# Design review: a minibinder against TagF

The target was TagF, a protein associated with the type VI secretion system, from Burkholderiaceae. The site combined two helical stretches with neighbouring loops, and the binder, 65 residues long, faced it with a sheet of five strands. All structures and binding outcomes described here were computed predictions, not measurements.

Target sequence: MSETGFFGKVRTHGDFVARRLPAAFIEPWDRSVQAGMLEARARYGAQWLTLYLNAPVWCFALGETLCGAAAWAGVLMPGVDRVGRYFPFTLARPVAPGLLANWLRGAQPWFEMAVELALSTLAPSFDLEGFGDQVRMLDGLDGERRAPWRYACACEGENNGVGLGECLATYTAVGDSLWWSEGSAAVEPTLRVATGLLDGPRFADLLDAARAPWKAAIALHRA

Starting binder sequence: MKVTEIRLKSEYRQGSYEFFNYEAKIDDRWYLFLYIRTKDESWVLAYFDIDKGEEYVRFYRVDNR

Backbone model:
Amino acid sequence: MSETGFFGKVRTHGDFVARRLPAAFIEPWDRSVQAGMLEARARYGAQWLTLYLNAPVWCFALGETLCGAAAWAGVLMPGVDRVGRYFPFTLARPVAPGLLANWLRGAQPWFEMAVELALSTLAPSFDLEGFGDQVRMLDGLDGERRAPWRYACACEGENNGVGLGECLATYTAVGDSLWWSEGSAAVEPTLRVATGLLDGPRFADLLDAARAPWKAAIALHRA
Amino acid sequence: MKVTEIRLKSEYRQGSYEFFNYEAKIDDRWYLFLYIRTKDESWVLAYFDIDKGEEYVRFYRVDNR
Repeated sequence: MSETGFFGKVRTHGDFVARRLPAAFIEPWDRSVQAGMLEARARYGAQWLTLYLNAPVWCFALGETLCGAAAWAGVLMPGVDRVGRYFPFTLARPVAPGLLANWLRGAQPWFEMAVELALSTLAPSFDLEGFGDQVRMLDGLDGERRAPWRYACACEGENNGVGLGECLATYTAVGDSLWWSEGSAAVEPTLRVATGLLDGPRFADLLDAARAPWKAAIALHRA
Repeated sequence: MKVTEIRLKSEYRQGSYEFFNYEAKIDDRWYLFLYIRTKDESWVLAYFDIDKGEEYVRFYRVDNR
């Protein structure tokens, strides 16, 4: 049985909020995000806040071993707390080992709702208690029905023009992480693959055009 | 307060959320506003003096207009 949880900063609270995420997820994730925020501040200097607040929601998939034995799927976005401190907000759910690729093929409805829920944390009407209830409804969206993905991969070879879900399934591997977004002012629609969780430089690449080498970087276009 | 210029610098959409970055000249100083709009709400998430950065960040609710 899967359960979606969350971790990060929201506008209604002065400290981190965390719900339904185990230490095996939070500990390595928090270290990766903290290192990334430090690098982003150093890399972007005076522009870092504009880039941070305008960073797109990034969807992710984590292969096994990165955050304990399970694989993971979720979304990451800019977070700001009640007193104006910054730390990304994360929604995430476990996926049983060995099942990530197939789960991703059918996950478009899950990610669509997850993006909407994550963005709702920025709204003046945001309420943490009600939000916690809404997040549980994501569990009903996985695998029930395959909806077409709105984006396709623009790459060379057999994956060119393939819908994003099949593309994600193709790039899934134990110990690798996948990152994709529909873009923003500074970020073009893309799928990126890394070994491990993100280090500082690759995390900072989420705020603007990539500067570090990624294991793979694939442009996305609307299908 | 006297607003003399407003420029749209960028806009993009994520899901049902529209994001707008405006630059506005207010009392001879340039500010960047990050404005967000949905079907039901609109607000300034943050704004700040372009030259001074994050020390002037403010969070507002803006009427849905």

In the starting design, binder Leu32 and Leu34 lay against the helix carrying target Thr50, Leu53 and Asn54, and binder Tyr12 and Asn21 hydrogen-bonded to that asparagine. Binder Ser16, Tyr17, Phe19, Trp43 and Leu45 met the other helical stretch, from target Glu116 to Leu122. Each variant was made from the running best and compared with it.

Variant 1. Arg61→Phe replaced a binder loop residue that only grazed target Pro124. The variant scored above the starting design and became the running best. The new ring packed against target Arg11, Val80 and Arg82, and binder Glu54 gained contacts with target Trp48 and Tyr86. A neutral ring probably suited this patch because it could rest against valine and arginine side chains without bringing another positive charge.

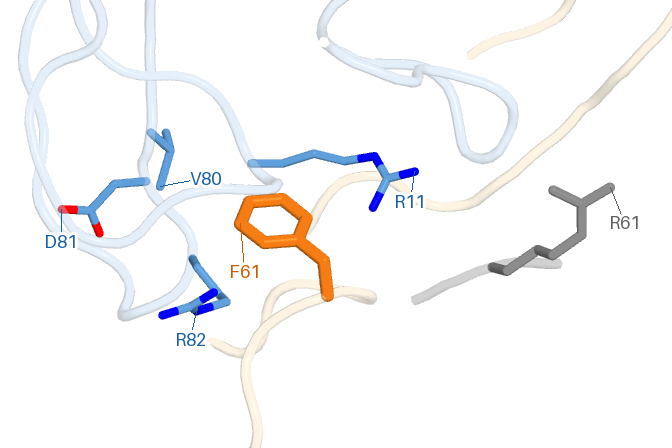
Arg61→Phe near target Arg11, Val80 and Arg82, with the old binder laid onto the new pose, the old side chain gray, the new one orange and target residues blue. The close-ups each come from a single predicted structure, whose polar contacts are dashed; the description keeps to bonds found in a majority of the models.

Variant 2. Leu32→Lys put a charge on the binder's third strand, where leucine had rested against target Thr50. Predicted affinity decreased, and leucine was retained. The lysine only brushed target Gln47 and Thr50, and binder Phe48 also lost its contact with Thr50. A branched, nonpolar side chain seemed to cover the threonine better than a flexible, charged one.

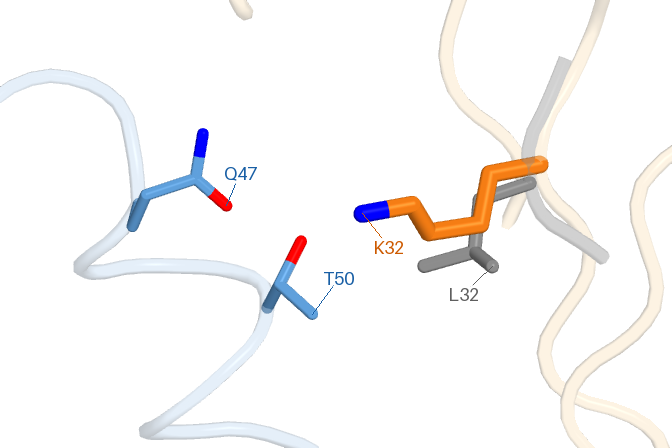
Leu32→Lys beside target Gln47 and Thr50.

Variant 3. Trp43→Thr changed a fourth-strand residue that had hydrogen-bonded to the backbone of target Leu122 and lain across Leu122, Ala123 and Pro124. This variant was predicted to bind far more weakly and was dropped. Threonine kept only the Pro124 contact, and binder Tyr60 lost its interactions with target Arg11. The small side chain probably could replace neither the broad surface of the indole nor the reach of its hydrogen bond donor.

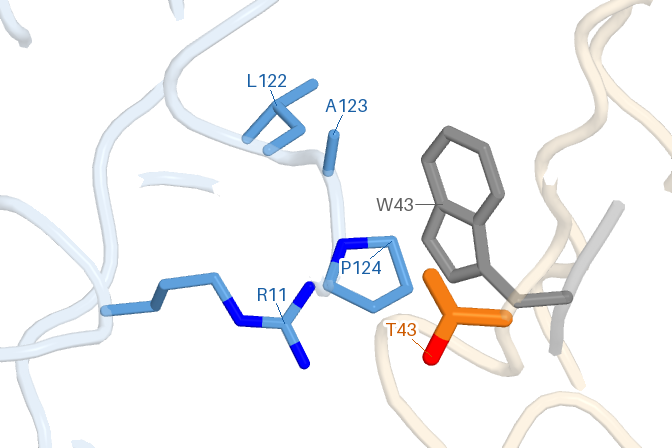
Trp43→Thr with target Arg11, Leu122, Ala123 and Pro124.

Variant 4. Leu34→Thr altered the third strand where it had packed against target Leu53 and Asn54. The result scored far below the running best. Threonine formed a hydrogen bond to Asn54 but gave up the packing on both residues. The new bond apparently did not repay the loss of nonpolar contact, perhaps because both polar groups could already bond to water when apart.

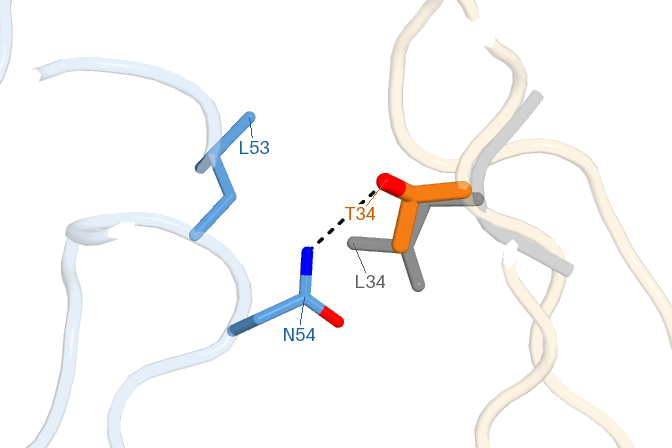
Leu34→Thr next to target Leu53 and Asn54.

Variant 5. Leu34→Phe + Phe48→Ile changed adjacent strands: binder Leu34 had touched target Leu53 and Asn54, and binder Phe48 had touched target Leu49 and Thr50. Predicted affinity increased, and both mutations joined Phe61 in the running best. Phe34 spanned target Thr50, Leu53 and Asn54, while Ile48 kept only Leu49, which binder Glu54 now also contacted. The larger and smaller side chains may have shared the helix surface more comfortably, but neither mutation was tested alone, so neither could be given the credit.

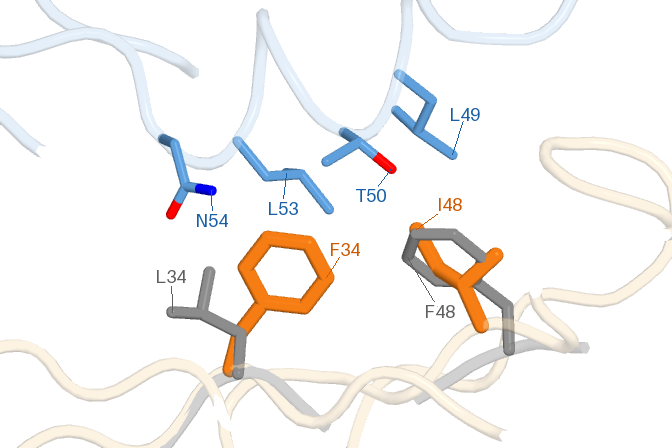
Leu34→Phe + Phe48→Ile with target Leu49, Thr50, Leu53 and Asn54.

Variant 6. Tyr60→Asp replaced a loop residue that had packed against target Arg11 and Pro124 and hydrogen-bonded to Arg11 and the backbone of Leu122 and Ala123. The variant was predicted to bind more weakly and was set aside. Aspartate found no stable partner, the binder shifted, and binder Glu54 lost its salt bridge to target Arg41 and its contacts with Trp48. Although its charge complemented Arg11, aspartate probably lacked the length and ring surface to bridge the two target segments.

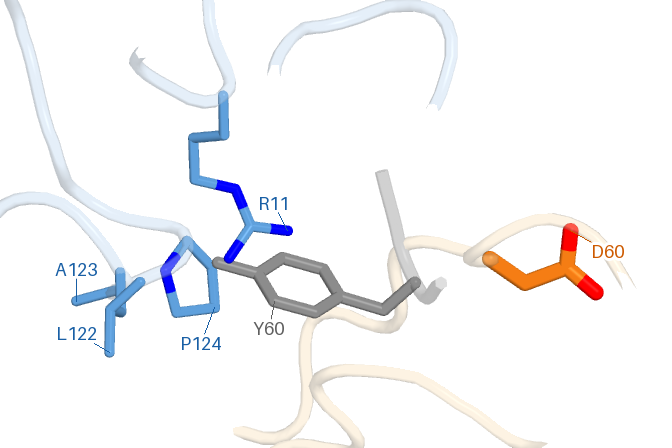
Tyr60→Asp with target Arg11, Leu122, Ala123 and Pro124.

Variant 7. Leu32→Lys was tried again, now alongside Phe34 and Ile48, with the third-strand leucine still lying against target Thr50. Predicted affinity decreased sharply. Lysine made only glancing contact with Thr50, the binder moved, and its Glu54 parted from target Arg41 and Trp48. Losses in both backgrounds suggested that lysine was a poor fit against this part of the helix.

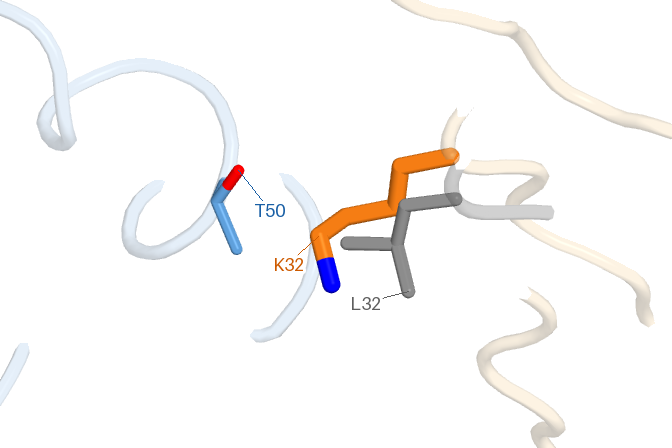
Leu32→Lys beside target Thr50.

Variant 8. Val57→Leu lengthened a fifth-strand side chain that had rested on target Leu49. The variant scored far below the running best. Leucine held no lasting target contact, binder Phe59 lost target Leu53, and the salt bridge from binder Glu54 to target Arg41 disappeared. Since both side chains were nonpolar, shape was the likelier cause: valine's branch next to the backbone favors a strand and may have fitted where leucine could not.

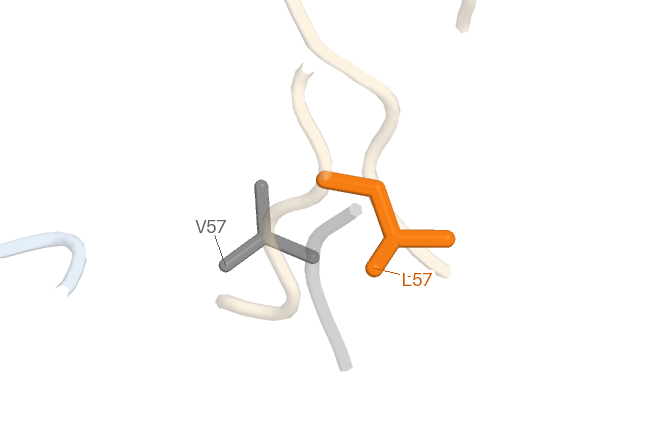
Val57→Leu, with the old binder laid onto the new pose.

Variant 9. Tyr17→Met changed a second-strand residue that had packed against target Glu116 and Leu119 and hydrogen-bonded to the backbone of Ser120. Predicted affinity was essentially unchanged, and the running best kept tyrosine. Methionine preserved the Leu119 contact, while binder Gln14 gained packing on target Leu119 and binder Phe19 on target Leu122. Covering Leu119 may have been the main role of this position, or the new contacts may have offset those lost.

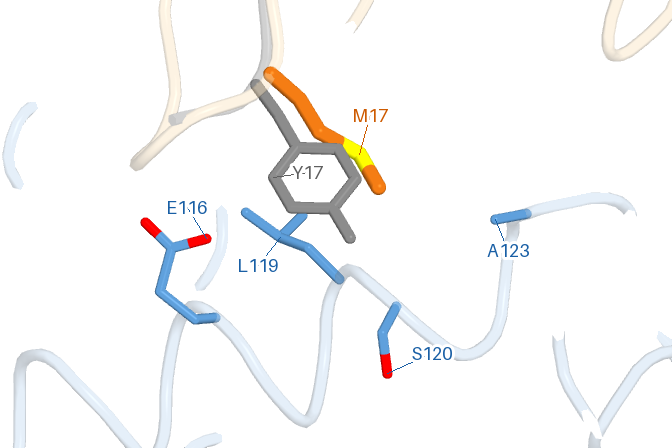
Tyr17→Met near target Glu116, Leu119 and Ser120.

Variant 10. Arg58→Ser + Phe59→Asn altered consecutive fifth-strand residues. The arginine had made no consistent target contact, whereas the phenylalanine had sat against target Leu53, Val80 and Tyr86. The variant was predicted to bind much more weakly. Neither new residue engaged the target steadily, the pose changed, and binder Tyr60 lost its hydrogen bond to target Arg11. Removing the ring from a hydrophobic patch was the more plausible cause, although the two mutations were not separated.

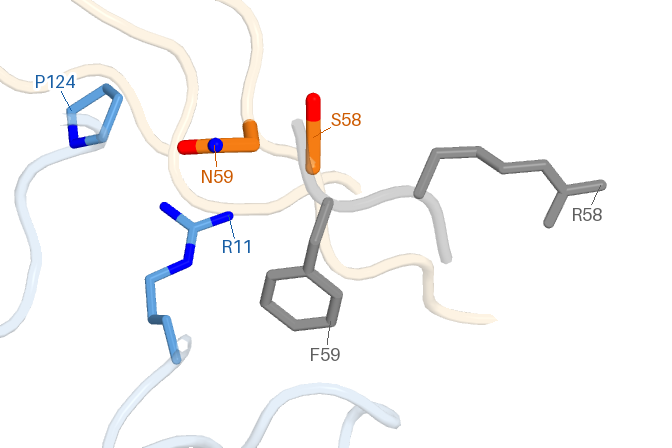
Arg58→Ser + Phe59→Asn with target Arg11 and Pro124, the old binder overlaid on the new pose.

Variant 11. Tyr60→Asp + Phe61→Tyr changed the loop in which binder Tyr60 had linked target Arg11 to Leu122, Ala123 and Pro124, and binder Phe61 had met target Arg11, Val80 and Arg82. The pair scored below the running best. Asp60 again had no steady partner, Tyr61 lay against target Pro124 instead, and binder Phe59 lost target Leu53 and Tyr86. Aspartate alone had produced a similar decline and had also brought residue 61 to Pro124, so the added hydroxyl could not be blamed.

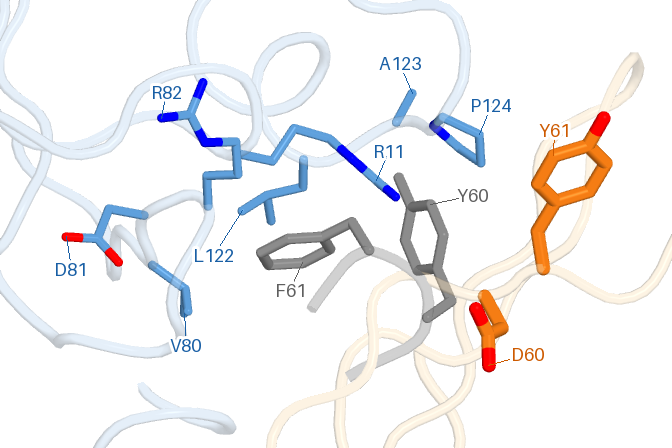
Tyr60→Asp + Phe61→Tyr with target Arg11, Val80, Arg82 and Pro124.

Variant 12. Ala46→Thr enlarged a fourth-strand residue that had only just reached target Leu53. Predicted affinity decreased greatly. Threonine touched Leu53 just as lightly, while binder Glu54 lost its interactions with target Arg41 and Trp48. The local contacts did not explain so large an effect, though there may have been little room for a branched, polar side chain.

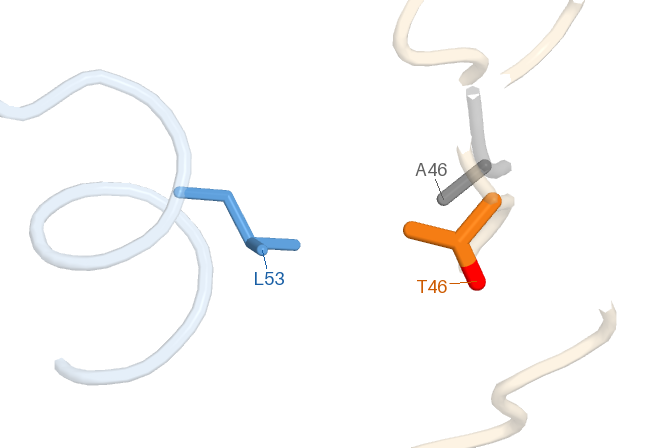
Ala46→Thr next to target Leu53.

Variant 13. Asp49→Glu added a methylene group to a fourth-strand binder residue with no regular target contact. The variant scored below the running best. Glutamate likewise stayed clear of the target, yet binder Glu54 lost target Arg41 and Trp48, while binder Ile36 and Leu45 gained contact with target Leu122. The effect was presumably indirect, and the contacts did not reveal its cause.

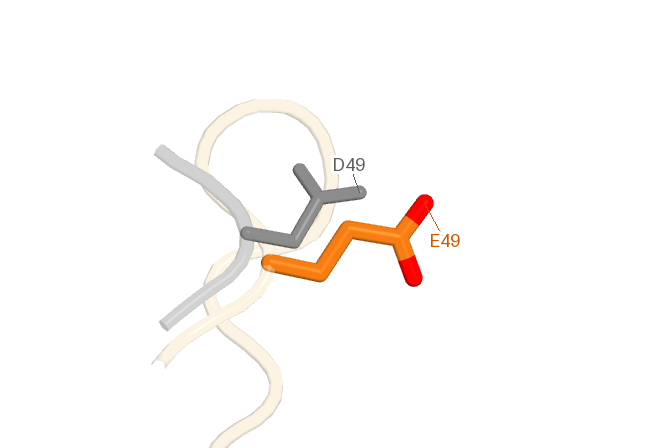
Close-up of Asp49→Glu in the binder.

Variant 14. Ala46→Thr + Phe59→Asn replaced the fourth-strand alanine that had brushed target Leu53 and the fifth-strand ring that had covered target Leu53, Val80 and Tyr86. Binding was predicted to be far weaker. Neither replacement held a contact, the binder changed position, and its Leu32 and Phe34 both left target Thr50. Losing the ring probably hurt, but Thr46 alone had already caused a large decline, so the cost of Asn59 remained uncertain.

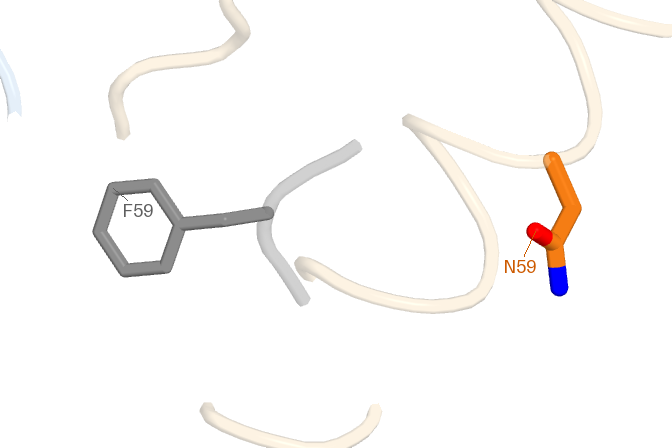
The Phe59→Asn mutation, with the old binder laid onto the new pose.

Variant 15. Tyr60→Glu placed a longer acid at the loop position where tyrosine had joined target Arg11 to the stretch from Leu122 to Pro124. Predicted affinity decreased, and tyrosine stayed. Glutamate formed no persistent contact, and binder Glu54 again separated from target Arg41 and Trp48. Neither acid had paired with Arg11, which suggested that the position depended on tyrosine's ring and hydroxyl more than on complementary charge.

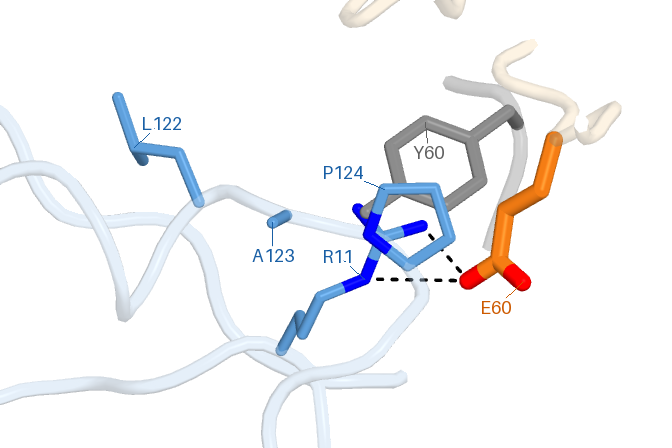
Tyr60→Glu with target Arg11, Leu122, Ala123 and Pro124.

Variant 16. Leu32→Lys + Val57→Leu combined mutations on the third and fifth strands, where the original residues had touched target Thr50 and Leu49, respectively. The combination scored far below the running best. In a shifted pose, Lys32 packed against target Thr50 and Leu57 reached target Val80 and Gly84, but binder Glu54 lost target Arg41 and Trp48. Each mutation had been costly alone, and the new contacts probably reflected displacement of the binder more than a better fit.

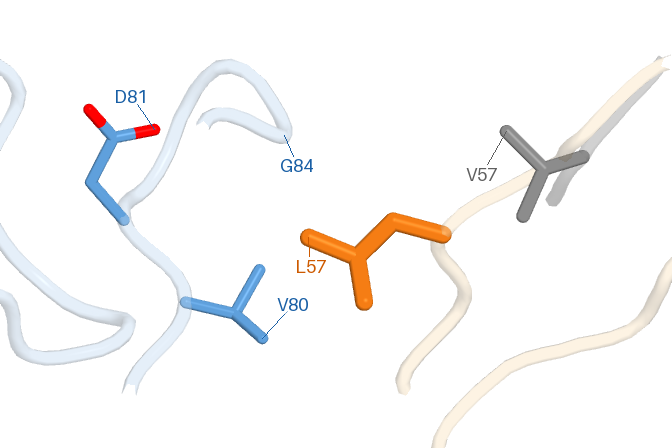
Val57→Leu near target Val80, Asp81 and Gly84, with the old binder overlaid on the new pose.

Variant 17. Tyr12→Asn + Phe19→Met replaced rings on the first two strands. The tyrosine had hydrogen-bonded to the side chain and backbone of target Asn54 and lain against Ser184 and Ala185, while the phenylalanine had rested on target Leu119. Predicted affinity decreased steeply. Asn12 retained only Ser184, and Met19 merely grazed target Leu53. Asparagine was probably too short to reach Asn54, but the loss could not be divided between the two mutations.

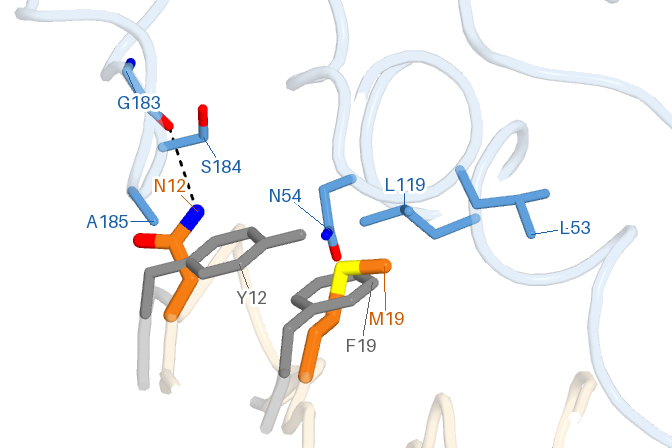
Tyr12→Asn + Phe19→Met with target Leu53, Asn54, Leu119, Ser184 and Ala185.

The best design overall was variant 5, carrying Leu34→Phe + Phe48→Ile + Arg61→Phe. It scored far above the starting design, and its interface was predicted with confidence.

Final binder sequence: MKVTEIRLKSEYRQGSYEFFNYEAKIDDRWYLFFYIRTKDESWVLAYIDIDKGEEYVRFYFVDNR

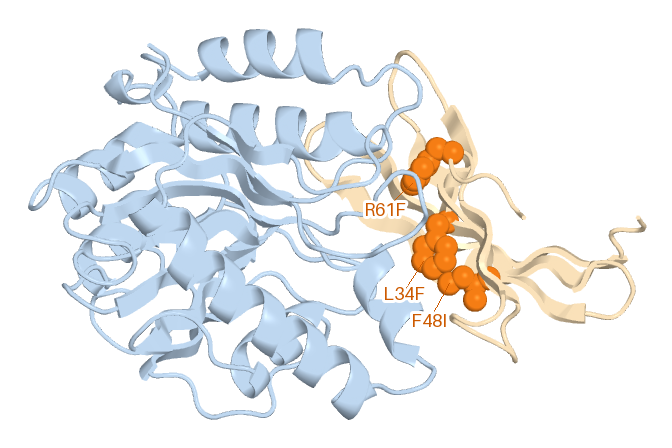
The final complex, with the target pale blue, the binder pale orange and side chains that differ from the start shown as orange spheres.

The predictions favored a sheet presenting aromatic and nonpolar side chains to both helical stretches and the adjoining loops. The clearest single gain was phenylalanine at binder position 61, against target Arg11, Val80 and Arg82. Along the target helix from Leu49 to Asn54, the preferred binder residues were Leu32, Phe34 together with Ile48, a small Ala46 and a compact Val57. Around target Leu122 to Pro124, binder Trp43 and Tyr60 supplied rings that both packed and hydrogen-bonded to the target backbone. Binder Tyr12, Phe19 and Phe59 also appeared valuable, though only paired mutations tested them, while position 17 tolerated methionine. Contacts from binder Glu54 to target Arg41 and Trp48 vanished in many lower-scoring variants, but that residue was never itself mutated.

The predictions argued against exchanging packing residues for small polar ones, against lysine at binder position 32, and against an acid at position 60 despite the nearby target arginine. They also disfavored seemingly mild enlargements at binder positions 46, 49 and 57, where the original, shorter side chains scored higher.